Side-chain preferences of a minibinder against ribonuclease VapC

The site on bacterial ribonuclease VapC posed a problem of mixed chemistry. Its helices presented small alanines and larger nonpolar side chains among residues of both charges, while the adjoining loops added amide and acidic groups. A binder had to cover the nonpolar surface without depriving these polar groups of water or another partner. All structures and binding effects described here were predicted by computation, and none was measured in a laboratory.

Target sequence: MIGLDTNVLVRYLTQDDAKQAAAAARLVESLTSAEPGFVSHVVLVESAWVLESCYEADAARIATVVETLLRSESIRVERAEVVWRALRRFRDGKGDFSDVLVTELAAEAGCVAVYTFDRGAVKRSGMTLLA

Starting 73-residue minibinder: DKEKKRKKIKKYLKRFKRAFKFLLPYYRELKEEGEEEKVERLIRQKASFFGIIFGLDEEEVEELVEIALKEVL

Backbone model:
Amino acid sequence: MIGLDTNVLVRYLTQDDAKQAAAAARLVESLTSAEPGFVSHVVLVESAWVLESCYEADAARIATVVETLLRSESIRVERAEVVWRALRRFRDGKGDFSDVLVTELAAEAGCVAVYTFDRGAVKRSGMTLLA
Amino acid sequence: DKEKKRKKIKKYLKRFKRAFKFLLPYYRELKEEGEEEKVERLIRQKASFFGIIFGLDEEEVEELVEIALKEVL
Repeated sequence: MIGLDTNVLVRYLTQDDAKQAAAAARLVESLTSAEPGFVSHVVLVESAWVLESCYEADAARIATVVETLLRSESIRVERAEVVWRALRRFRDGKGDFSDVLVTELAAEAGCVAVYTFDRGAVKRSGMTLLA
Repeated sequence: DKEKKRKKIKKYLKRFKRAFKFLLPYYRELKEEGEEEKVERLIRQKASFFGIIFGLDEEEVEELVEIALKEVL
């Protein structure tokens, strides 16, 4: 099983930069269900941030990319059941995907609240404002 | 508008093909080995992710795939 770093994943998804995107494609295209690529929660969140900030992908497009990765037989997503729950909550209007994933991970760890300075995250994901 | 859509496709086609040029020898080798269906699947997968990221509709994605396949086939 081969770990996929954020750079490799983003190059594959966006086809940018040309040489690195081709190298990333060769690696990703060599993966099988017997020897899959591993995508951690850290890589998912970091990738989502890069796609939003550098490529102007909105939250819905990012969630669709994540779902497509989850459905790939050659990709193993870290604790995929948590990510599926985050996608369902996101599609029910529970904020953006990354904020919902943060909240789902905290709940799974037994946290009673997630504090934030971001007023939008309070409304969208059920976090608690620290003001 | 047709003109804005044509400019959008031309822009994204150019980007998609930049990396594709480095993959052509690999895809042609796979085709020679009888793996043509694999080549199509790989190209469709990349075009699908690309289309999601850049907001291309299903027709636009299919156009990317058709052009890419013609260069291999």

The starting design met the target with two helices. On the first, binder F16, A19, F22, L23 and Y27 followed the target from Q15 to E29. On the second, binder L42 and K46 also reached target E29, while F49, F50, I52, I53 and F54 covered a largely nonpolar patch around target L13. This design was the initial baseline, meaning the best design so far, from which each candidate was made and against which it was compared.

Swapping in A19S and L42K greatly weakened predicted binding. Binder S19 stayed against target A18 and A21 and added a hydrogen bond to Q15, while binder K42 bonded to the backbone of target E29. The new bonds may not have repaid the cost of drawing polar groups out of water.

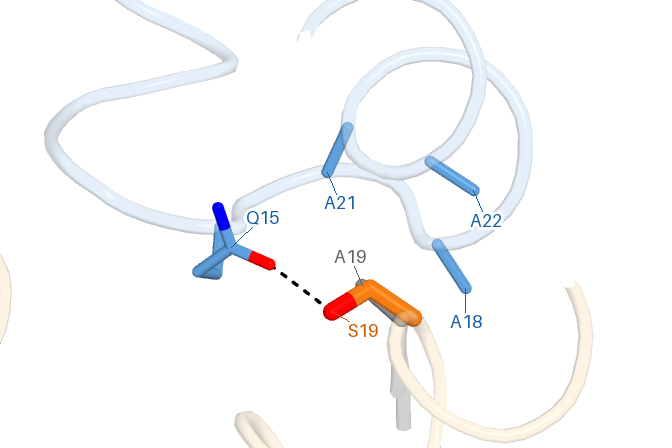
A19S is shown beside target Q15, A18, A21 and A22, with the old side chain gray, the new one orange and target residues blue. These views use one predicted model apiece and draw its polar contacts as dashes; the description keeps to bonds found in a majority of the models.

Y27H with K46N yielded a binder expected to grip the target far less firmly than the baseline. Binder H27 kept the hydrogen bond to target E29 but not the tyrosine's packing. Binder N46 bonded to target Q15, giving up the lysine's contact with Y12 and salt bridge to E29. Both swaps thus loosened the hold on one glutamate, a plausible source of the loss.

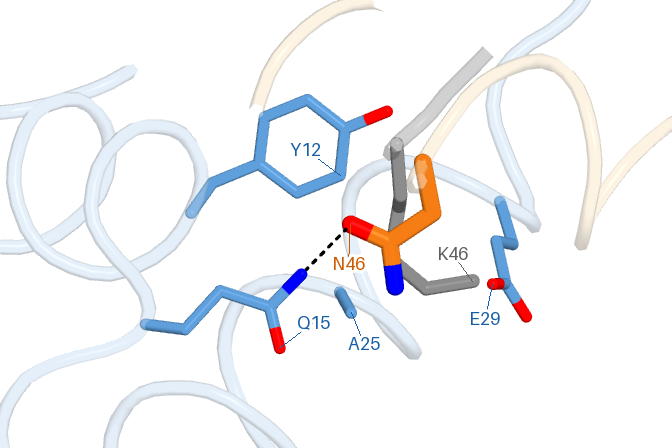
K46N is shown with target Y12, Q15, A25 and E29.

With F22L and Y27F in place, computed binding fell sharply. Binder F22 had covered target A18, K19 and A22, and binder Y27 had hydrogen-bonded to target E29. Phenylalanine lacks the hydroxyl for that bond, but the candidate could not be placed reliably on the target, so its contacts were unknown.

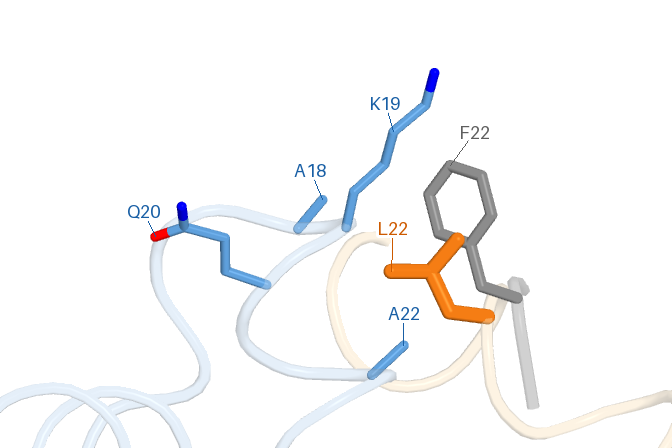
F22L is overlaid on the baseline pose near target A18, K19, Q20 and A22.

In the model, L23I and I52E appeared to leave the binder much worse at binding the target. Binder L23 had rested on target A22, A25 and R26, and binder I52 on target R61, T64 and V65. No dependable complex emerged, so a penalty for burying the new carboxylate remained a conjecture.

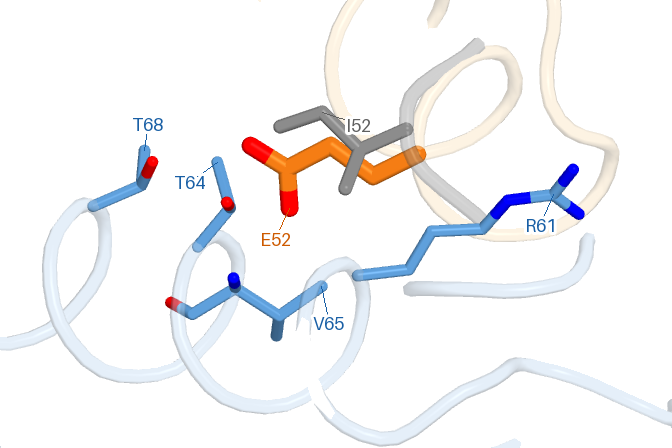
I52E is overlaid on the baseline pose among target R61, T64, V65 and T68.

The variant carrying F16D and L42K lost much of its predicted affinity. Binder F16 had lain against target Q15, which the short aspartate only grazed. Binder K42 again bonded to the backbone of target E29, and this time binder K46 lost its salt bridge to that residue. Either swap could have been responsible.

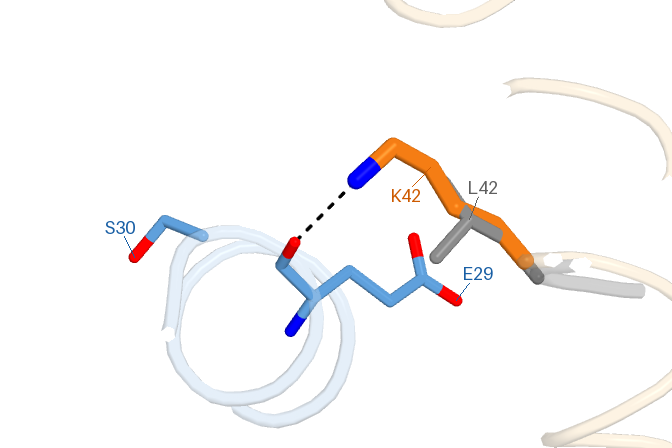
L42K is shown beside target E29 and S30.

L23V together with Q45M severely weakened modelled binding. Binder Q45 had scarcely reached target Y12, whereas binder L23 had spanned target A22, A25 and R26. Valine is shorter than leucine and less suited to a helix, which may have mattered, although the candidate's position was too uncertain to tell.

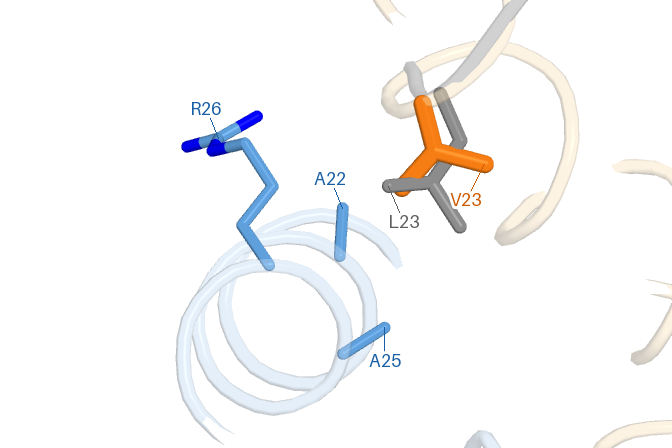
L23V is shown with target A22, A25 and R26.

A19V and L42H produced a binder predicted to hold the target far less firmly than the baseline. Binder A19 had fitted against target A18 and A21, and binder L42 against target E29. A branched valine might have crowded the alanines, but there was no trustworthy bound structure in which to check this.

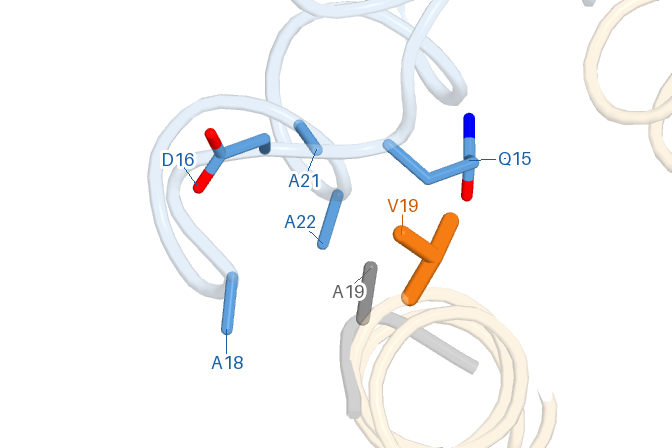
A19V is overlaid on the baseline pose near target Q15, D16, A18, A21 and A22.

With Q45V and F50L in place, predicted binding dropped steeply. Binder position 45 still only brushed target Y12, and binder L50 met target T14 and Q15 as the phenylalanine had. Binder R15 and I53 even gained contacts, so the contact changes did not explain the result.

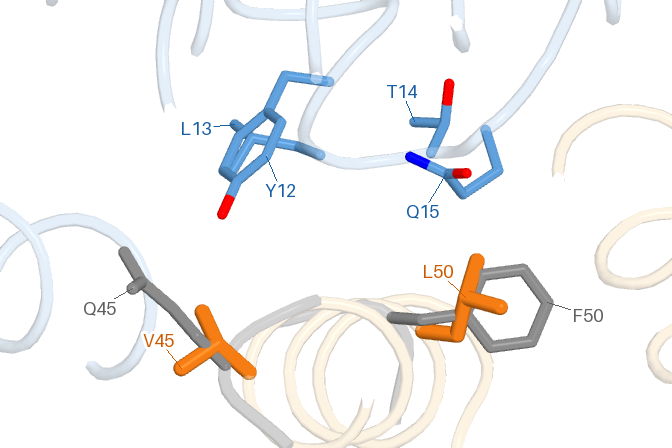
F50L and Q45V are shown with target Y12, L13, T14 and Q15.

In the model, A19Y and L42Y appeared to make the binder far worse at binding. Aromatic rings replaced the methyl group facing target A18 and A21 and the leucine beside target E29. The new arrangement could not be established, though a tyrosine could plausibly have held apart helices that had met alanine to alanine.

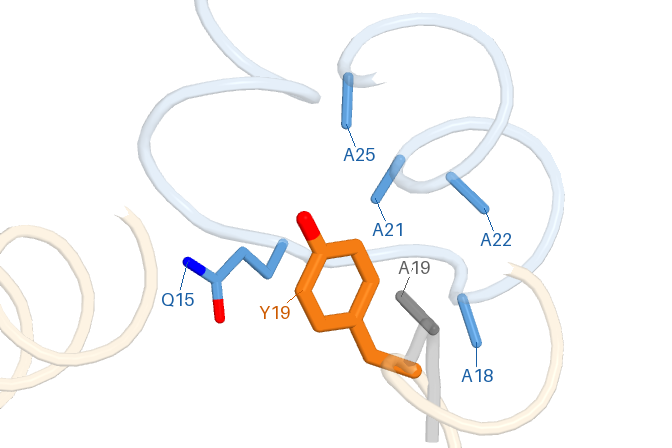
A19Y is shown with target Q15, A18, A21, A22 and A25.

The F22Y and I52V variant lost predicted affinity. Binder Y22 preserved the ring's contacts with target A18, K19 and A22. Binder V52 kept target R61 and T64 but no longer reached V65, suggesting that the extra carbon of isoleucine had supplied useful nonpolar contact.

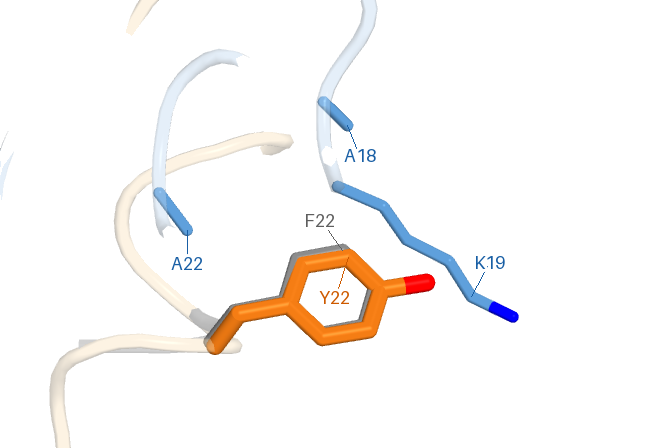
F22Y is shown against target A18, K19 and A22.

F16Q combined with K46H greatly weakened computed binding. The swaps removed the ring that had lain on target Q15 and the lysine that had linked target Y12 and E29. Histidine is shorter and mostly uncharged, making it an unlikely substitute in a salt bridge, but the candidate's contacts could not be assigned reliably.

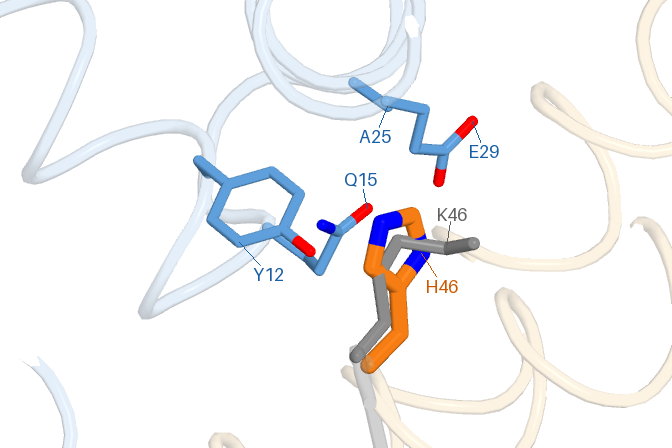
K46H is shown with target Y12, Q15, A25 and E29.

A19Q and F22H yielded a binder expected to grip much less firmly than the baseline. Binder Q19 bonded to target Q15 but left A21, and binder H22 exchanged contact with target K19 for a backbone hydrogen bond with R26. Further away, binder K46 lost target Y12 and E29, and binder F50 lost target T14. The interface seemed to have shifted at a cost that its new hydrogen bonds did not cover.

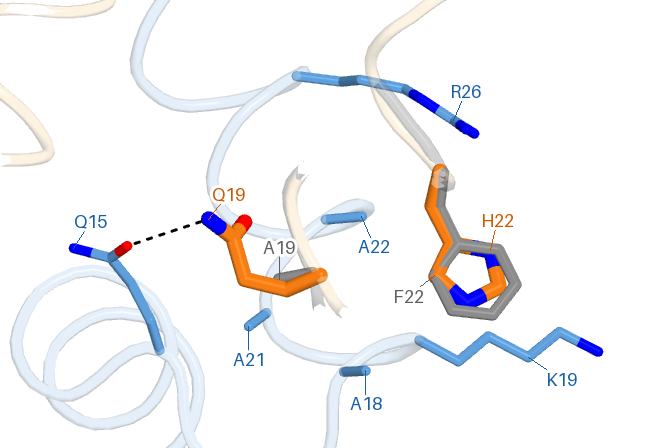
A19Q and F22H are shown with target Q15, A18, K19, A21, A22 and R26.

With F22Y and I52S in place, modelled binding fell. Binder Y22 again retained the original contacts, while binder S52 touched only target T64, losing R61 and V65. This fitted a need for nonpolar reach at position 52, although both shortened side chains had been paired with F22Y, whose own effect was unknown.

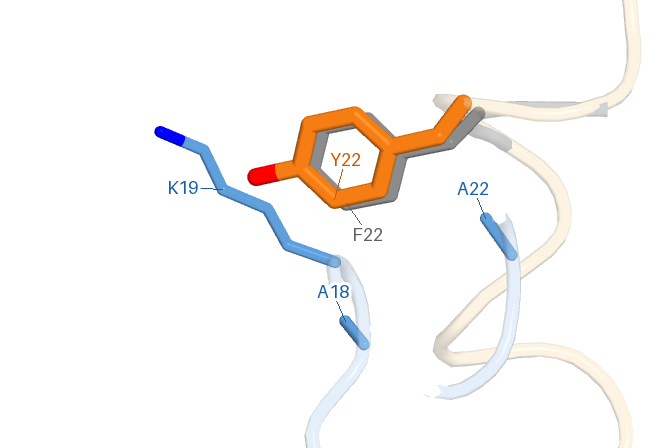
F22Y is drawn alongside target A18, K19 and A22.

In the model, the binder swaps Y12R and F22E appeared to leave it better at binding the target. Binder Y12 had made no lasting contact, whereas R12 formed a salt bridge with target D16 and lay against Y55. Binder E22 retained only target A22, and binder F50 drew back from target T14 and Q15. Elsewhere, binder K8 paired with target E56, binder R15 met target D16, and binder K5 came near the like charge of target R61. New pairings with the acidic loop residues probably outweighed the lost packing, though neither swap was tested alone. Both were carried forward in the new baseline.

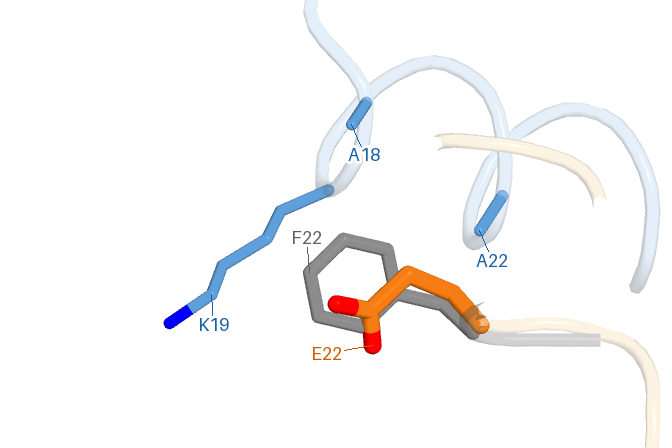
F22E is shown with target A18, K19 and A22.

The K46R and F50H variant suffered a large loss of predicted affinity. Binder R46 touched target Y12 and E29 and hydrogen-bonded to Q15, but lacked the lysine's salt bridge. Binder H50 gained a bond to the backbone of target T14, while binder R12 lost target Y55. Positive charge alone was apparently not enough to preserve the pairing at position 46.

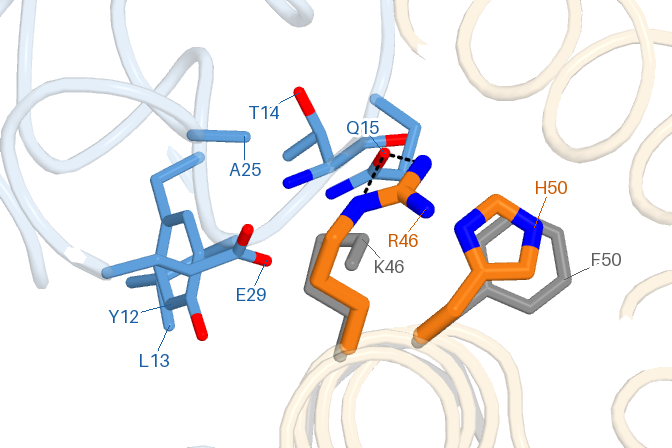
K46R and F50H are shown with target Y12, L13, T14, Q15, A25 and E29.

A19M with F50Y strongly weakened predicted binding. Binder M19 extended from target A18 to Q15 and A21, and binder Y50 settled against target Q15. However, the salt bridges from binder K8 and R12 to target E56 and D16 both disappeared. The added bulk may have displaced the first helix from those loops.

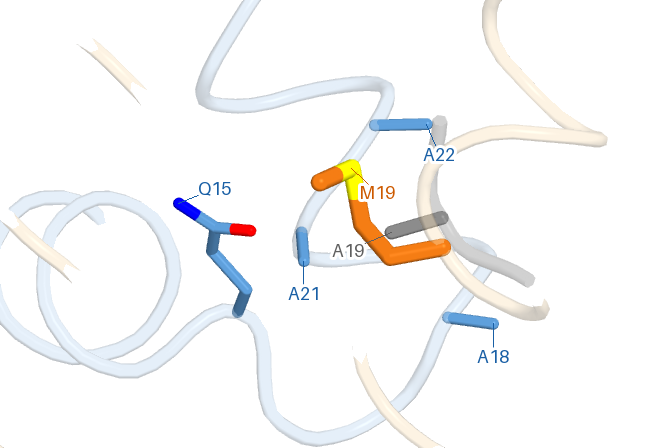
A19M is shown with target Q15, A18, A21 and A22.

K5R and I53V yielded a binder predicted to grip the target more firmly than the baseline. Binder K5 had sat near positively charged target R61, whereas R5 made no persistent contact. Binder V53 kept target L13 and L51 but gave up V65 and a backbone hydrogen bond with R61, and binder F50 regained target Q15. Relief of repulsion, easier seating of the second helix, or both could have accounted for the gain. This candidate became the baseline.

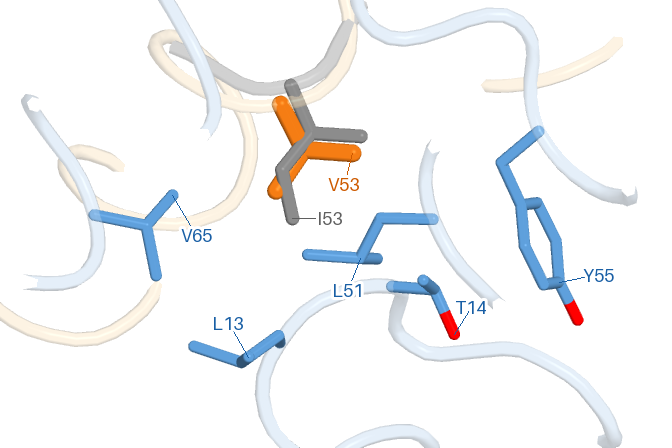
I53V is shown among target L13, T14, L51, Y55 and V65.

With R15Y and K46R in place, computed binding declined. Binder Y15 still touched target D16 but could not form the arginine's salt bridge, and binder R12 lost its bridge to the same aspartate. Binder R46 again bonded to target Q15 instead of pairing with E29. The loss of charge pairs at both acidic residues was the likely cause.

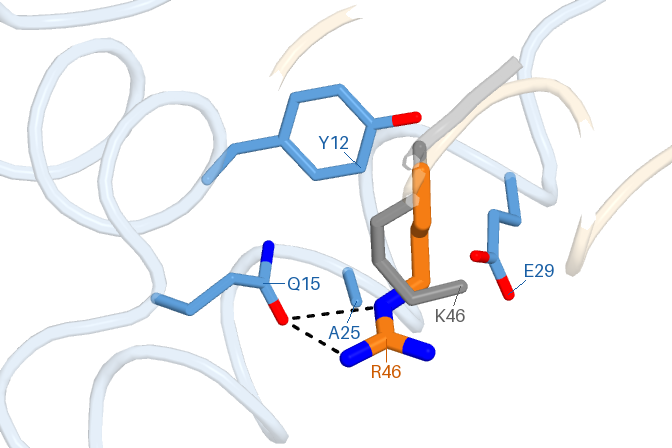
K46R is shown with target Y12, Q15, A25 and E29.

In the model, R15K and E22N appeared to leave the binder about as good at binding as before. Binder K15 preserved the salt bridge to target D16. Binder N22 stayed on target A22, trading a backbone hydrogen bond with R26 for a bond to the backbone of A18. The interactions seemed roughly equivalent, and the baseline was retained.

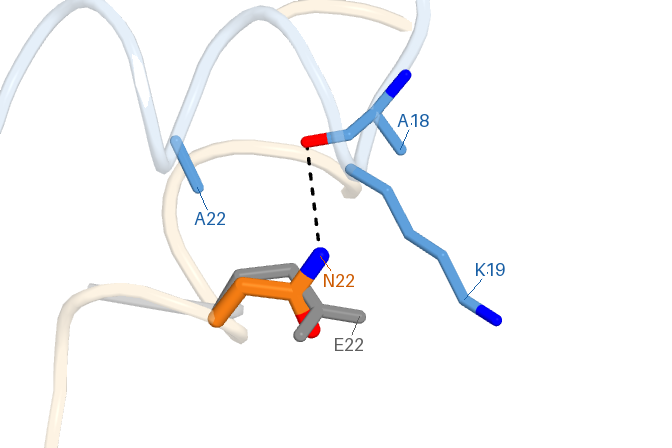
E22N is shown with target A18, K19 and A22.

The best design overall carried K5R, Y12R, F22E and I53V. It was predicted to bind far better than the starting design, and its interface was modelled with confidence.

Final sequence: DKEKRRKKIKKRLKRFKRAFKELLPYYRELKEEGEEEKVERLIRQKASFFGIVFGLDEEEVEELVEIALKEVL

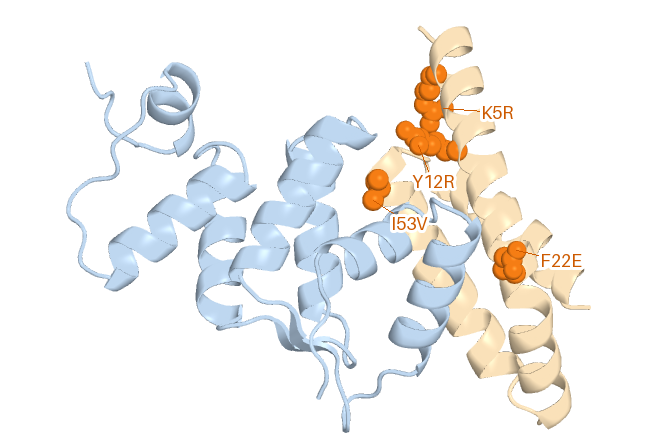
The whole final complex is shown with the target pale blue, the binder pale orange and the side chains that differ from the start as orange spheres.

Taken together, the predictions favored a nonpolar center flanked by positive side chains that reached the target's acids, although the paired swaps made each positional preference an inference. In the center, binder F49 covered target Y12, L13, T68 and L69, and binder F54 covered target T14 and Y55; neither was varied. Beside them, the favored binder had isoleucine at 52 to reach target V65, valine at 53 against target L13 and L51, and phenylalanines at 16 and 50 on target Q15. Along the target's alanine-rich helix it kept a small alanine at 19 and leucine at 23, while position 22 accommodated glutamate or asparagine.

At the edges, the predictions favored binder K8 opposite target E56, and binder R12 with arginine or lysine at 15 opposite target D16. Target E29 was best served by binder Y27, L42 and K46, which supplied a hydrogen bond, nonpolar contact and a salt bridge, respectively. The changes to avoid were a larger or more polar residue at binder position 19, a β-branched one at 23, a shorter or charged one at 52, any tested replacement for lysine at 46, including arginine, and possibly a positive charge close to target R61. Extra hydrogen bonds to target Q15 did not make up for lost packing or salt bridges in any modelled candidate.